Biochemist: Which surface of the target, a DUF7662 domain-containing protein, does this 64-residue minibinder cover? Here are the sequences.

Target: MVHTRQKKYDTITHYLKTNGGSQVTLTFTQFDELLFPHSGLPKTAKTDVDWWANDYKHPEKGAYGWLNASYQVVQVNLEKEYVVFNKLLKSAWYV

Starting binder: SFISNASPATRIRMIRFAAKLMHDVGASDAPSADLERMFSRMSDRQLHRAIFELVPRKIALENQ

Co-folded model of the target and the binder:
Amino acid sequence: MVHTRQKKYDTITHYLKTNGGSQVTLTFTQFDELLFPHSGLPKTAKTDVDWWANDYKHPEKGAYGWLNASYQVVQVNLEKEYVVFNKLLKSAWYV
Amino acid sequence: SFISNASPATRIRMIRFAAKLMHDVGASDAPSADLERMFSRMSDRQLHRAIFELVPRKIALENQ
Repeated sequence: MVHTRQKKYDTITHYLKTNGGSQVTLTFTQFDELLFPHSGLPKTAKTDVDWWANDYKHPEKGAYGWLNASYQVVQVNLEKEYVVFNKLLKSAWYV
Repeated sequence: SFISNASPATRIRMIRFAAKLMHDVGASDAPSADLERMFSRMSDRQLHRAIFELVPRKIALENQ
């Protein structure tokens, strides 16, 4: 297993695990503040919805941050500058 | 270890940001210069920890 570039977006994992509920909305400014003192979201995150894809294929992007907290992006609004995360279900078999 | 040796420029940015966060969350009414002096006496580790605790409080207030 390759442990790679989880430092920058690990604060997102921590934030979602400790402050998240079933749905979390973050503006891009709030996201940037969570990343401080690292640089904020790259320009591609603010201009390209594909940056927000819910997979581990691109370790240079942010997806490991929220996926490692068991969240997924369900909405990105580039014009209004926010992202929405839903908590993934732990198990469907309890029902 | 975590971020324990910030560059002087990064440390200045952290001090200013921490002072702003104190105002944003309503933790202090003191002038920014007074808050910056207080944070300037902290180690890098203490300063980073303070920011880590304040940012979620700011977000919680903003998101209702």

Structural biologist: It covers a largely helical patch that includes the target's Tyr15, Gln30, Glu33 and Leu34, plus a loop carrying Phe36 and Pro37. The binder's third helix lies across the patch, and its first helix meets the loop. Every structure and outcome here is a computed picture of the interface, with no laboratory measurement behind it.

Biochemist: Then the starting binder is our working design, the reference for each variant until a better one replaces it. What does Arg13Glu/Glu62His do?

Structural biologist: It is predicted to destabilize the complex severely. The binder's Arg13, in helix 1, lies against target Phe36, while its Glu62, in helix 3, hydrogen-bonds to target Gln30 and sits near the similarly charged Glu33. The variant cannot be placed reliably on the target, so I can't separate the two edits.

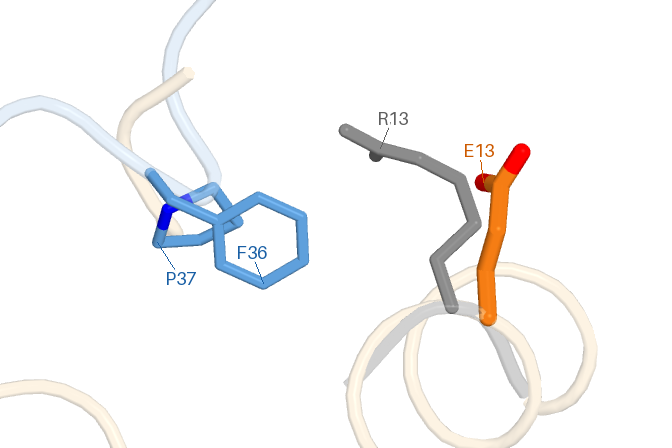
Arg13Glu laid onto the earlier pose near target Phe36 and Pro37, with the old side chain gray, the new one orange and target residues blue. Throughout, dashed lines are the polar contacts of just the one model drawn; the text follows the consensus of the predictions, so the two can differ.

Biochemist: How about Arg13Pro/Phe17Leu/Ile59Thr?

Structural biologist: That is expected to hurt badly, and no dependable binding mode emerges. The binder's Phe17, in helix 1, normally touches target Glu33 and Phe36, and its Ile59, in helix 3, nestles among target Tyr15, Leu26, Gln30 and Leu34. Proline can disrupt a helix, leucine removes a ring and threonine brings polarity to a greasy site. Any of these could contribute.

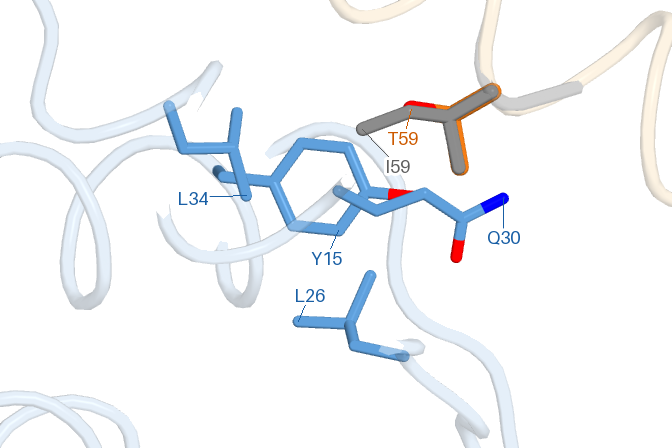
Ile59Thr laid onto the earlier pose, with target Tyr15, Leu26, Gln30 and Leu34.

Biochemist: And Ser4Ala/Ile12Arg?

Structural biologist: The pair is predicted to stabilize the complex, and both edits enter the working design. Neither position 4, in the binder's opening loop, nor position 12, in helix 1, keeps steady contact with the target before or after. The contacts don't explain this gain.

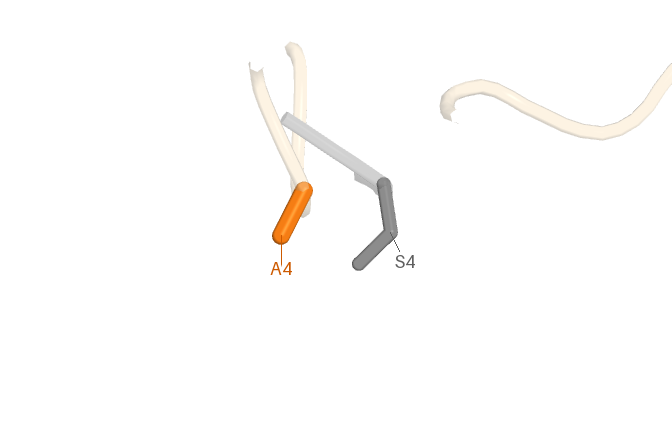
Ser4Ala, with no target residue close enough to be drawn.

Biochemist: What happens with Ser1Tyr/Arg13Pro/Glu62Gln?

Structural biologist: It is expected to hurt. At the binder's tip, Ser1 only grazes target Gln6, whereas Tyr1 rests on target His14, and Gln62 keeps the hydrogen bond to target Gln30. But Pro13 hardly reaches target Phe36. The binder's Ile3, Ile51 and Asn63 also let go of target Pro37, Phe36 and Gln30, respectively. Those losses may outweigh the added ring.

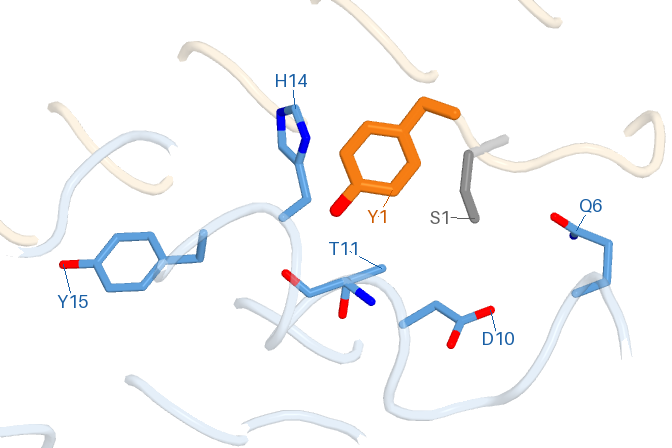
Ser1Tyr with target Gln6, Asp10, Thr11, His14 and Tyr15.

Biochemist: What about Phe17Val/Glu62Leu?

Structural biologist: The prediction is a less stable complex. Val17 has no steady partner where phenylalanine reached target Glu33 and Phe36. The binder adopts a different pose, with Leu62 against target Leu34 and making a backbone hydrogen bond to target Asn19, in place of the old bond to Gln30. The ring may help position the binder, though this pair can't establish that.

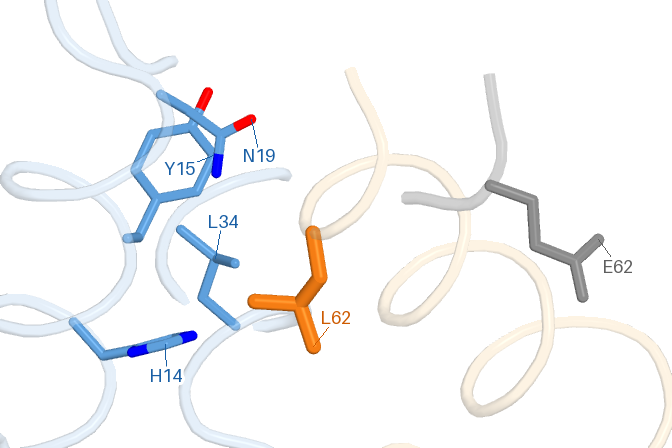
Glu62Leu, with the old binder laid onto the new pose, near target His14, Tyr15, Asn19 and Leu34.

Biochemist: How does Val55His/Ile59Ser fare?

Structural biologist: It is predicted to destabilize the complex greatly, leaving no trustworthy arrangement. The binder's Val55 touches target Glu33 and Leu34, and Ile59, one helical turn along, shares that leucine. Making both polar probably spoils the hydrophobic face of helix 3.

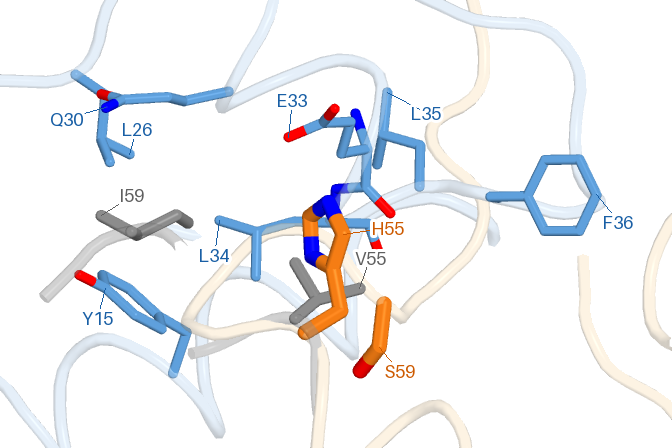
Val55His/Ile59Ser laid onto the earlier pose, with target residues including Tyr15, Gln30, Glu33 and Leu34.

Biochemist: And Ile3Val/Arg13Val?

Structural biologist: This one is expected to hurt a great deal. Val13 still touches target Phe36, but the shorter Val3 loses target Pro37. The pose shifts, and the binder's Thr10 comes off Pro37 too. Simply touching Phe36 seems insufficient to keep the binder seated on that loop.

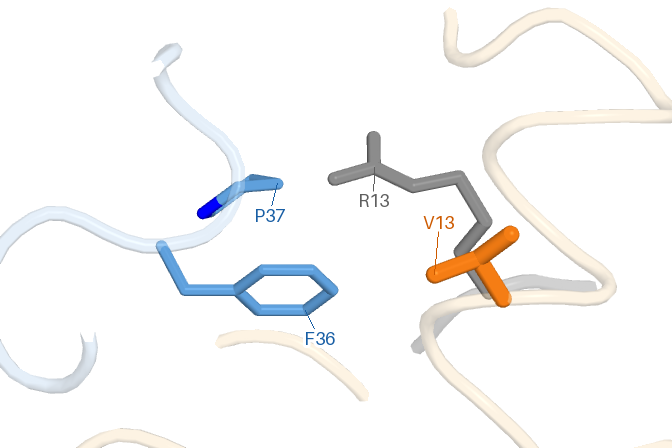
Arg13Val beside target Phe36 and Pro37.

Biochemist: What does Lys58Tyr/Glu62Arg do?

Structural biologist: A large destabilization is predicted. The binder's Lys58, in helix 3, lies along target Glu33 and forms a salt bridge with it. Tyrosine keeps only the packing, while Arg62 takes up a bridge to Glu33 and gives up the hydrogen bond to target Gln30. Target Pro37 gains the binder's His48 but loses its Thr10. The position of the positive charge may matter, since the replacement bridge doesn't rescue the variant.

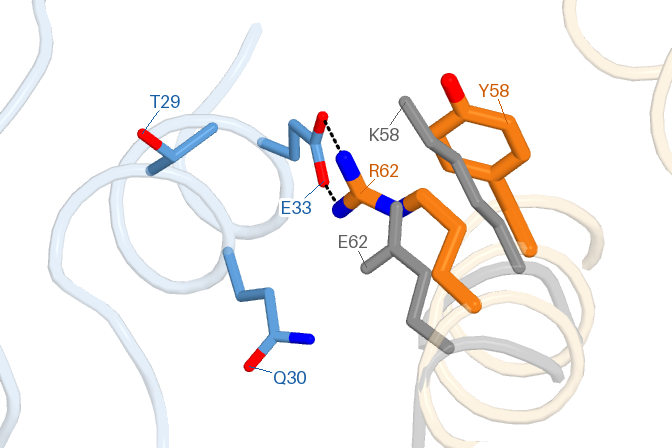
Lys58Tyr/Glu62Arg with target Thr29, Gln30 and Glu33.

Biochemist: How about Arg13Lys/Ile59Val?

Structural biologist: Though chemically conservative, it is expected to hurt severely. Lys13 keeps the charge but loses target Phe36, and Val59 retains target Tyr15, Gln30 and Leu34 but misses Leu26. The binder shifts, its Thr10 leaving target Pro37 and its Asn63 losing a hydrogen bond to target Gln30. Either edit could be responsible.

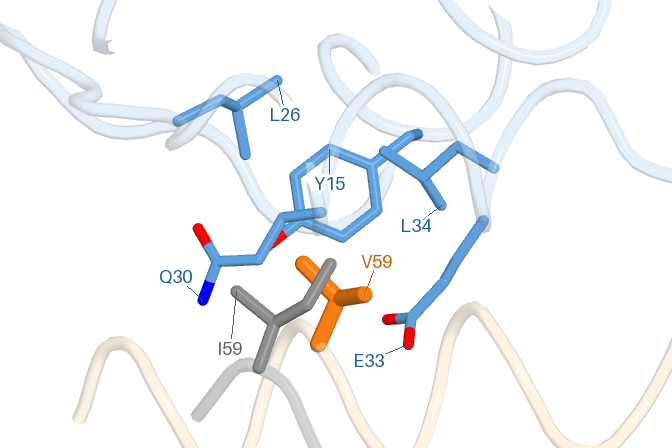
Ile59Val among target Tyr15, Leu26, Gln30, Glu33 and Leu34.

Biochemist: And Arg13Leu alone?

Structural biologist: That is predicted to destabilize the complex sharply, and the binder has no convincing placement. Here the loss belongs to position 13. Arginine's long chain and flat guanidinium group can lie against a ring like target Phe36 while offering hydrogen bonds. I infer that this combination matters, which fits the poorer variants carrying glutamate, proline, valine or lysine there.

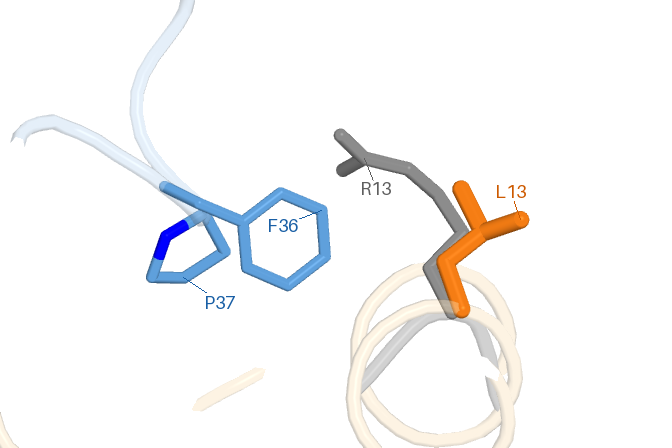
Arg13Leu laid onto the earlier pose beside target Phe36 and Pro37.

Biochemist: What about Met14Val/Lys58Thr?

Structural biologist: It is expected to hurt greatly, with no reliable pose to inspect. The binder's Met14, in helix 1, spans target Phe36 and Pro37, and its Lys58 pairs with target Glu33. Both replacements are shorter and beta-branched, so they could cost reach as well as helix stability.

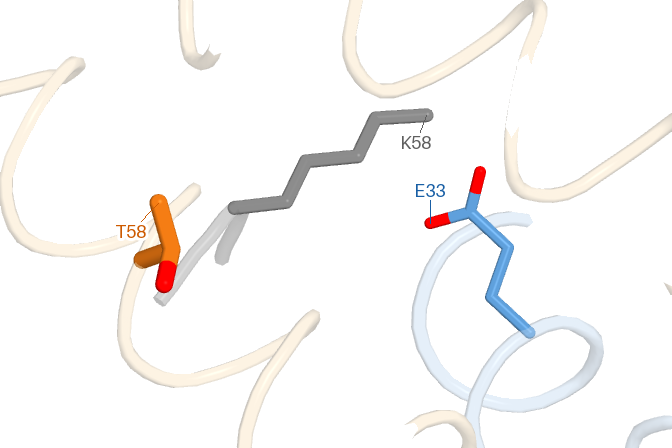
Lys58Thr laid onto the earlier pose beside target Glu33.

Biochemist: How does Ile3Met/Phe17Tyr/Glu62Asp fare?

Structural biologist: It is expected to help, and all three edits join the working design. Met3 keeps target Pro37, and Tyr17 keeps target Phe36 but no longer leans on Glu33. Asp62 loses the hydrogen bond to target Gln30 and remains near Glu33's negative charge. The binder's His48 gains target Pro37, while its Ile59 loses target Leu26. These mixed changes single out no one edit.

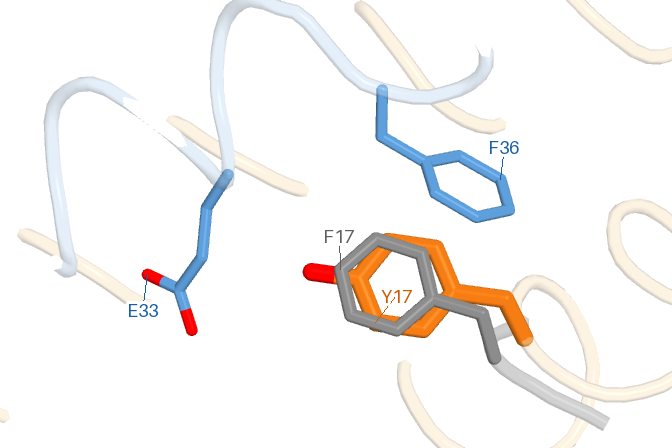
Phe17Tyr with target Glu33 and Phe36.

Biochemist: What does Tyr17Phe do on that background?

Structural biologist: The reversal is predicted to destabilize the complex, so tyrosine stays. Phe17 touches target Glu33 as well as Phe36, and the binder's Ile59 regains target Leu26, but its Met3 and His48 both lose target Pro37. The hydroxyl therefore contributes, perhaps by changing how the binder sits against the loop.

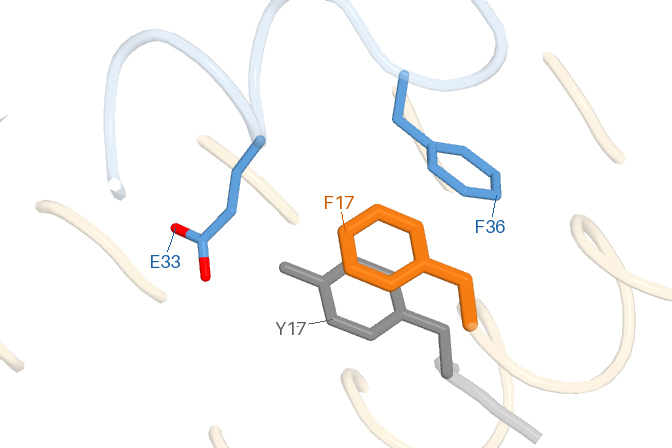
Tyr17Phe with target Glu33 and Phe36.

Biochemist: And Met3Ile?

Structural biologist: Predicted stability is essentially unchanged, and the working design keeps methionine. Met3 rests on target Pro37, whereas isoleucine only brushes Pro37 and His38. Close packing from this loop position seems to add little.

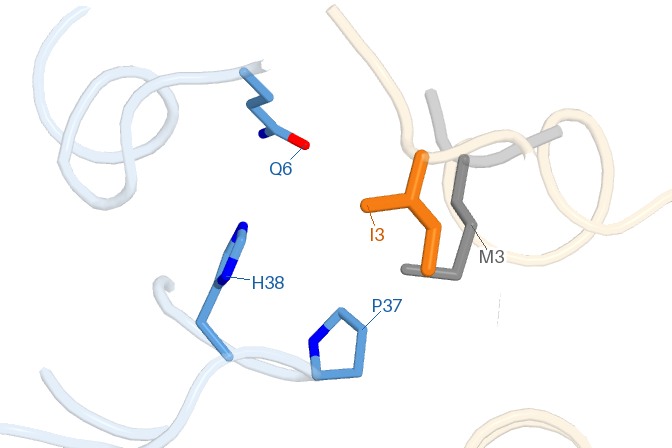
Met3Ile near target Gln6, Pro37 and His38.

Biochemist: What happens with Val55Tyr?

Structural biologist: It is expected to hurt severely. Valine fits against target Glu33 and Leu34, while the tyrosine variant finds no credible binding mode. The site probably lacks room for a ring, which also fits the variant containing histidine there.

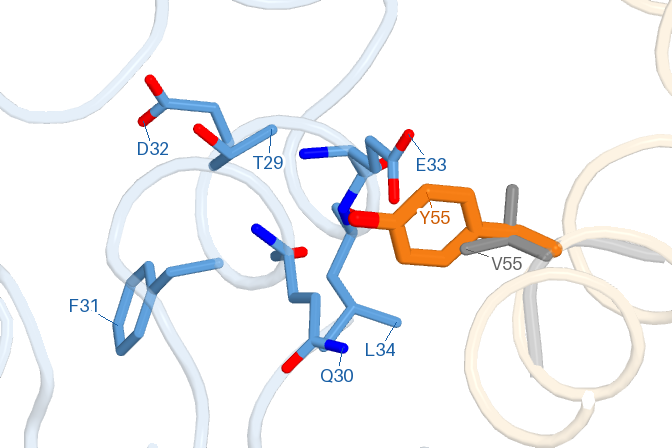
Val55Tyr laid onto the earlier pose, with target residues Thr29 through Leu34.

Biochemist: How about Pro56Val?

Structural biologist: This edit is predicted to stabilize the complex and goes into the working design. Pro56, in helix 3, touches target Tyr15 and Asn19, and valine keeps only Tyr15. Elsewhere, the binder's Tyr17 gains a hydrogen bond to target Glu33, its Phe52 reaches target Leu34, and its Ser1 makes a backbone hydrogen bond to target Asp10. Its Asp62 is also no longer close to Glu33. Replacing proline restores a backbone amide hydrogen, which may let the helix settle better.

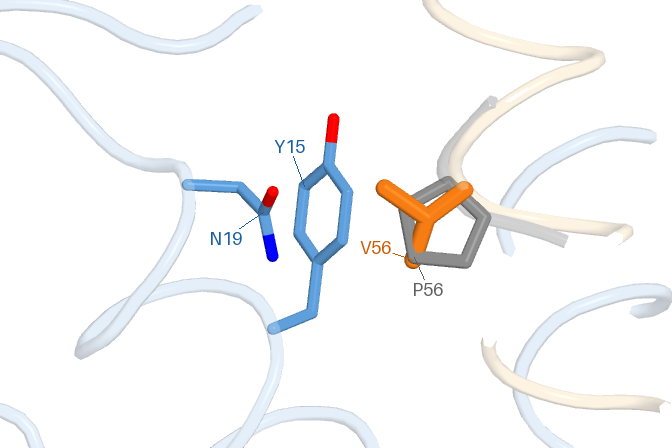
Pro56Val beside target Tyr15 and Asn19.

Biochemist: And Tyr17Leu?

Structural biologist: That is predicted to destabilize the complex strongly. Leucine still touches target Phe36, but its side chain cannot hydrogen-bond to Glu33. The binder's Ser1 and His48 also lose target Asp10 and Pro37, respectively. Together with the phenylalanine and valine variants, this suggests that both ring and hydroxyl are useful.

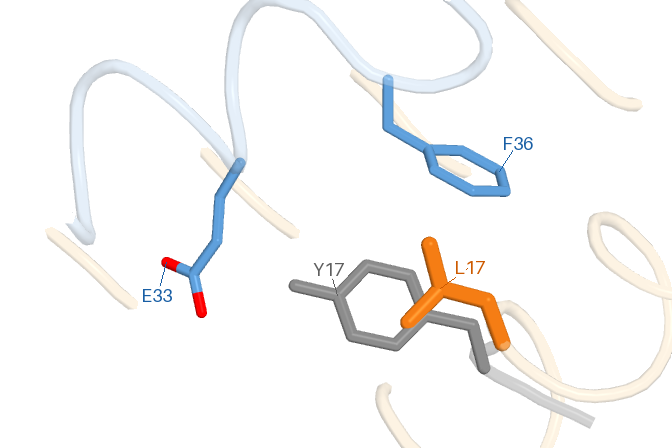
Tyr17Leu with target Glu33 and Phe36.

Biochemist: Which design comes out best overall?

Structural biologist: The one carrying Ile3Met/Ser4Ala/Ile12Arg/Phe17Tyr/Pro56Val/Glu62Asp. Its interface is modelled with confidence, and its complex is predicted to be far more stable than the starting one.

Final binder: SFMANASPATRRRMIRYAAKLMHDVGASDAPSADLERMFSRMSDRQLHRAIFELVVRKIALDNQ

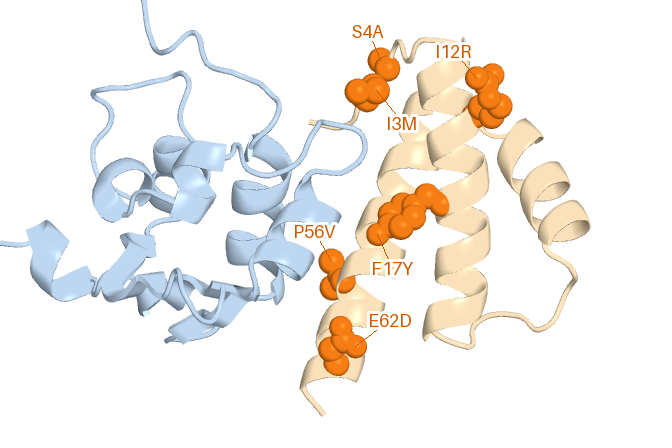
The whole final complex, with the target pale blue, the binder pale orange and side chains that differ from the start as orange spheres.

Biochemist: So what does this target want from a binder?

Structural biologist: The predictions favor enclosing the target's Phe36 and Pro37. In the best design, the binder's Arg13 lies against Phe36 and hydrogen-bonds to the backbone of Pro37, with its Thr10, Met14, His48 and Ile51 gathered around the same loop. Tyrosine is preferred at binder position 17, where it links target Phe36 and Glu33.

Along helix 3, they favor a hydrophobic face over target Tyr15 and Leu34: Phe52, a compact Val55, valine over proline at 56, and Ile59, with Lys58 alongside to pair with target Glu33. Support for the binder's Met14, Lys58 and Ile59 comes from combined edits, while positions 10, 48, 51 and 52 rest on modelled contacts alone. Binder position 3 accepts methionine or isoleucine. The predictions disfavor replacing Arg13, removing the ring at 17, putting bulk at 55, or making that hydrophobic face polar.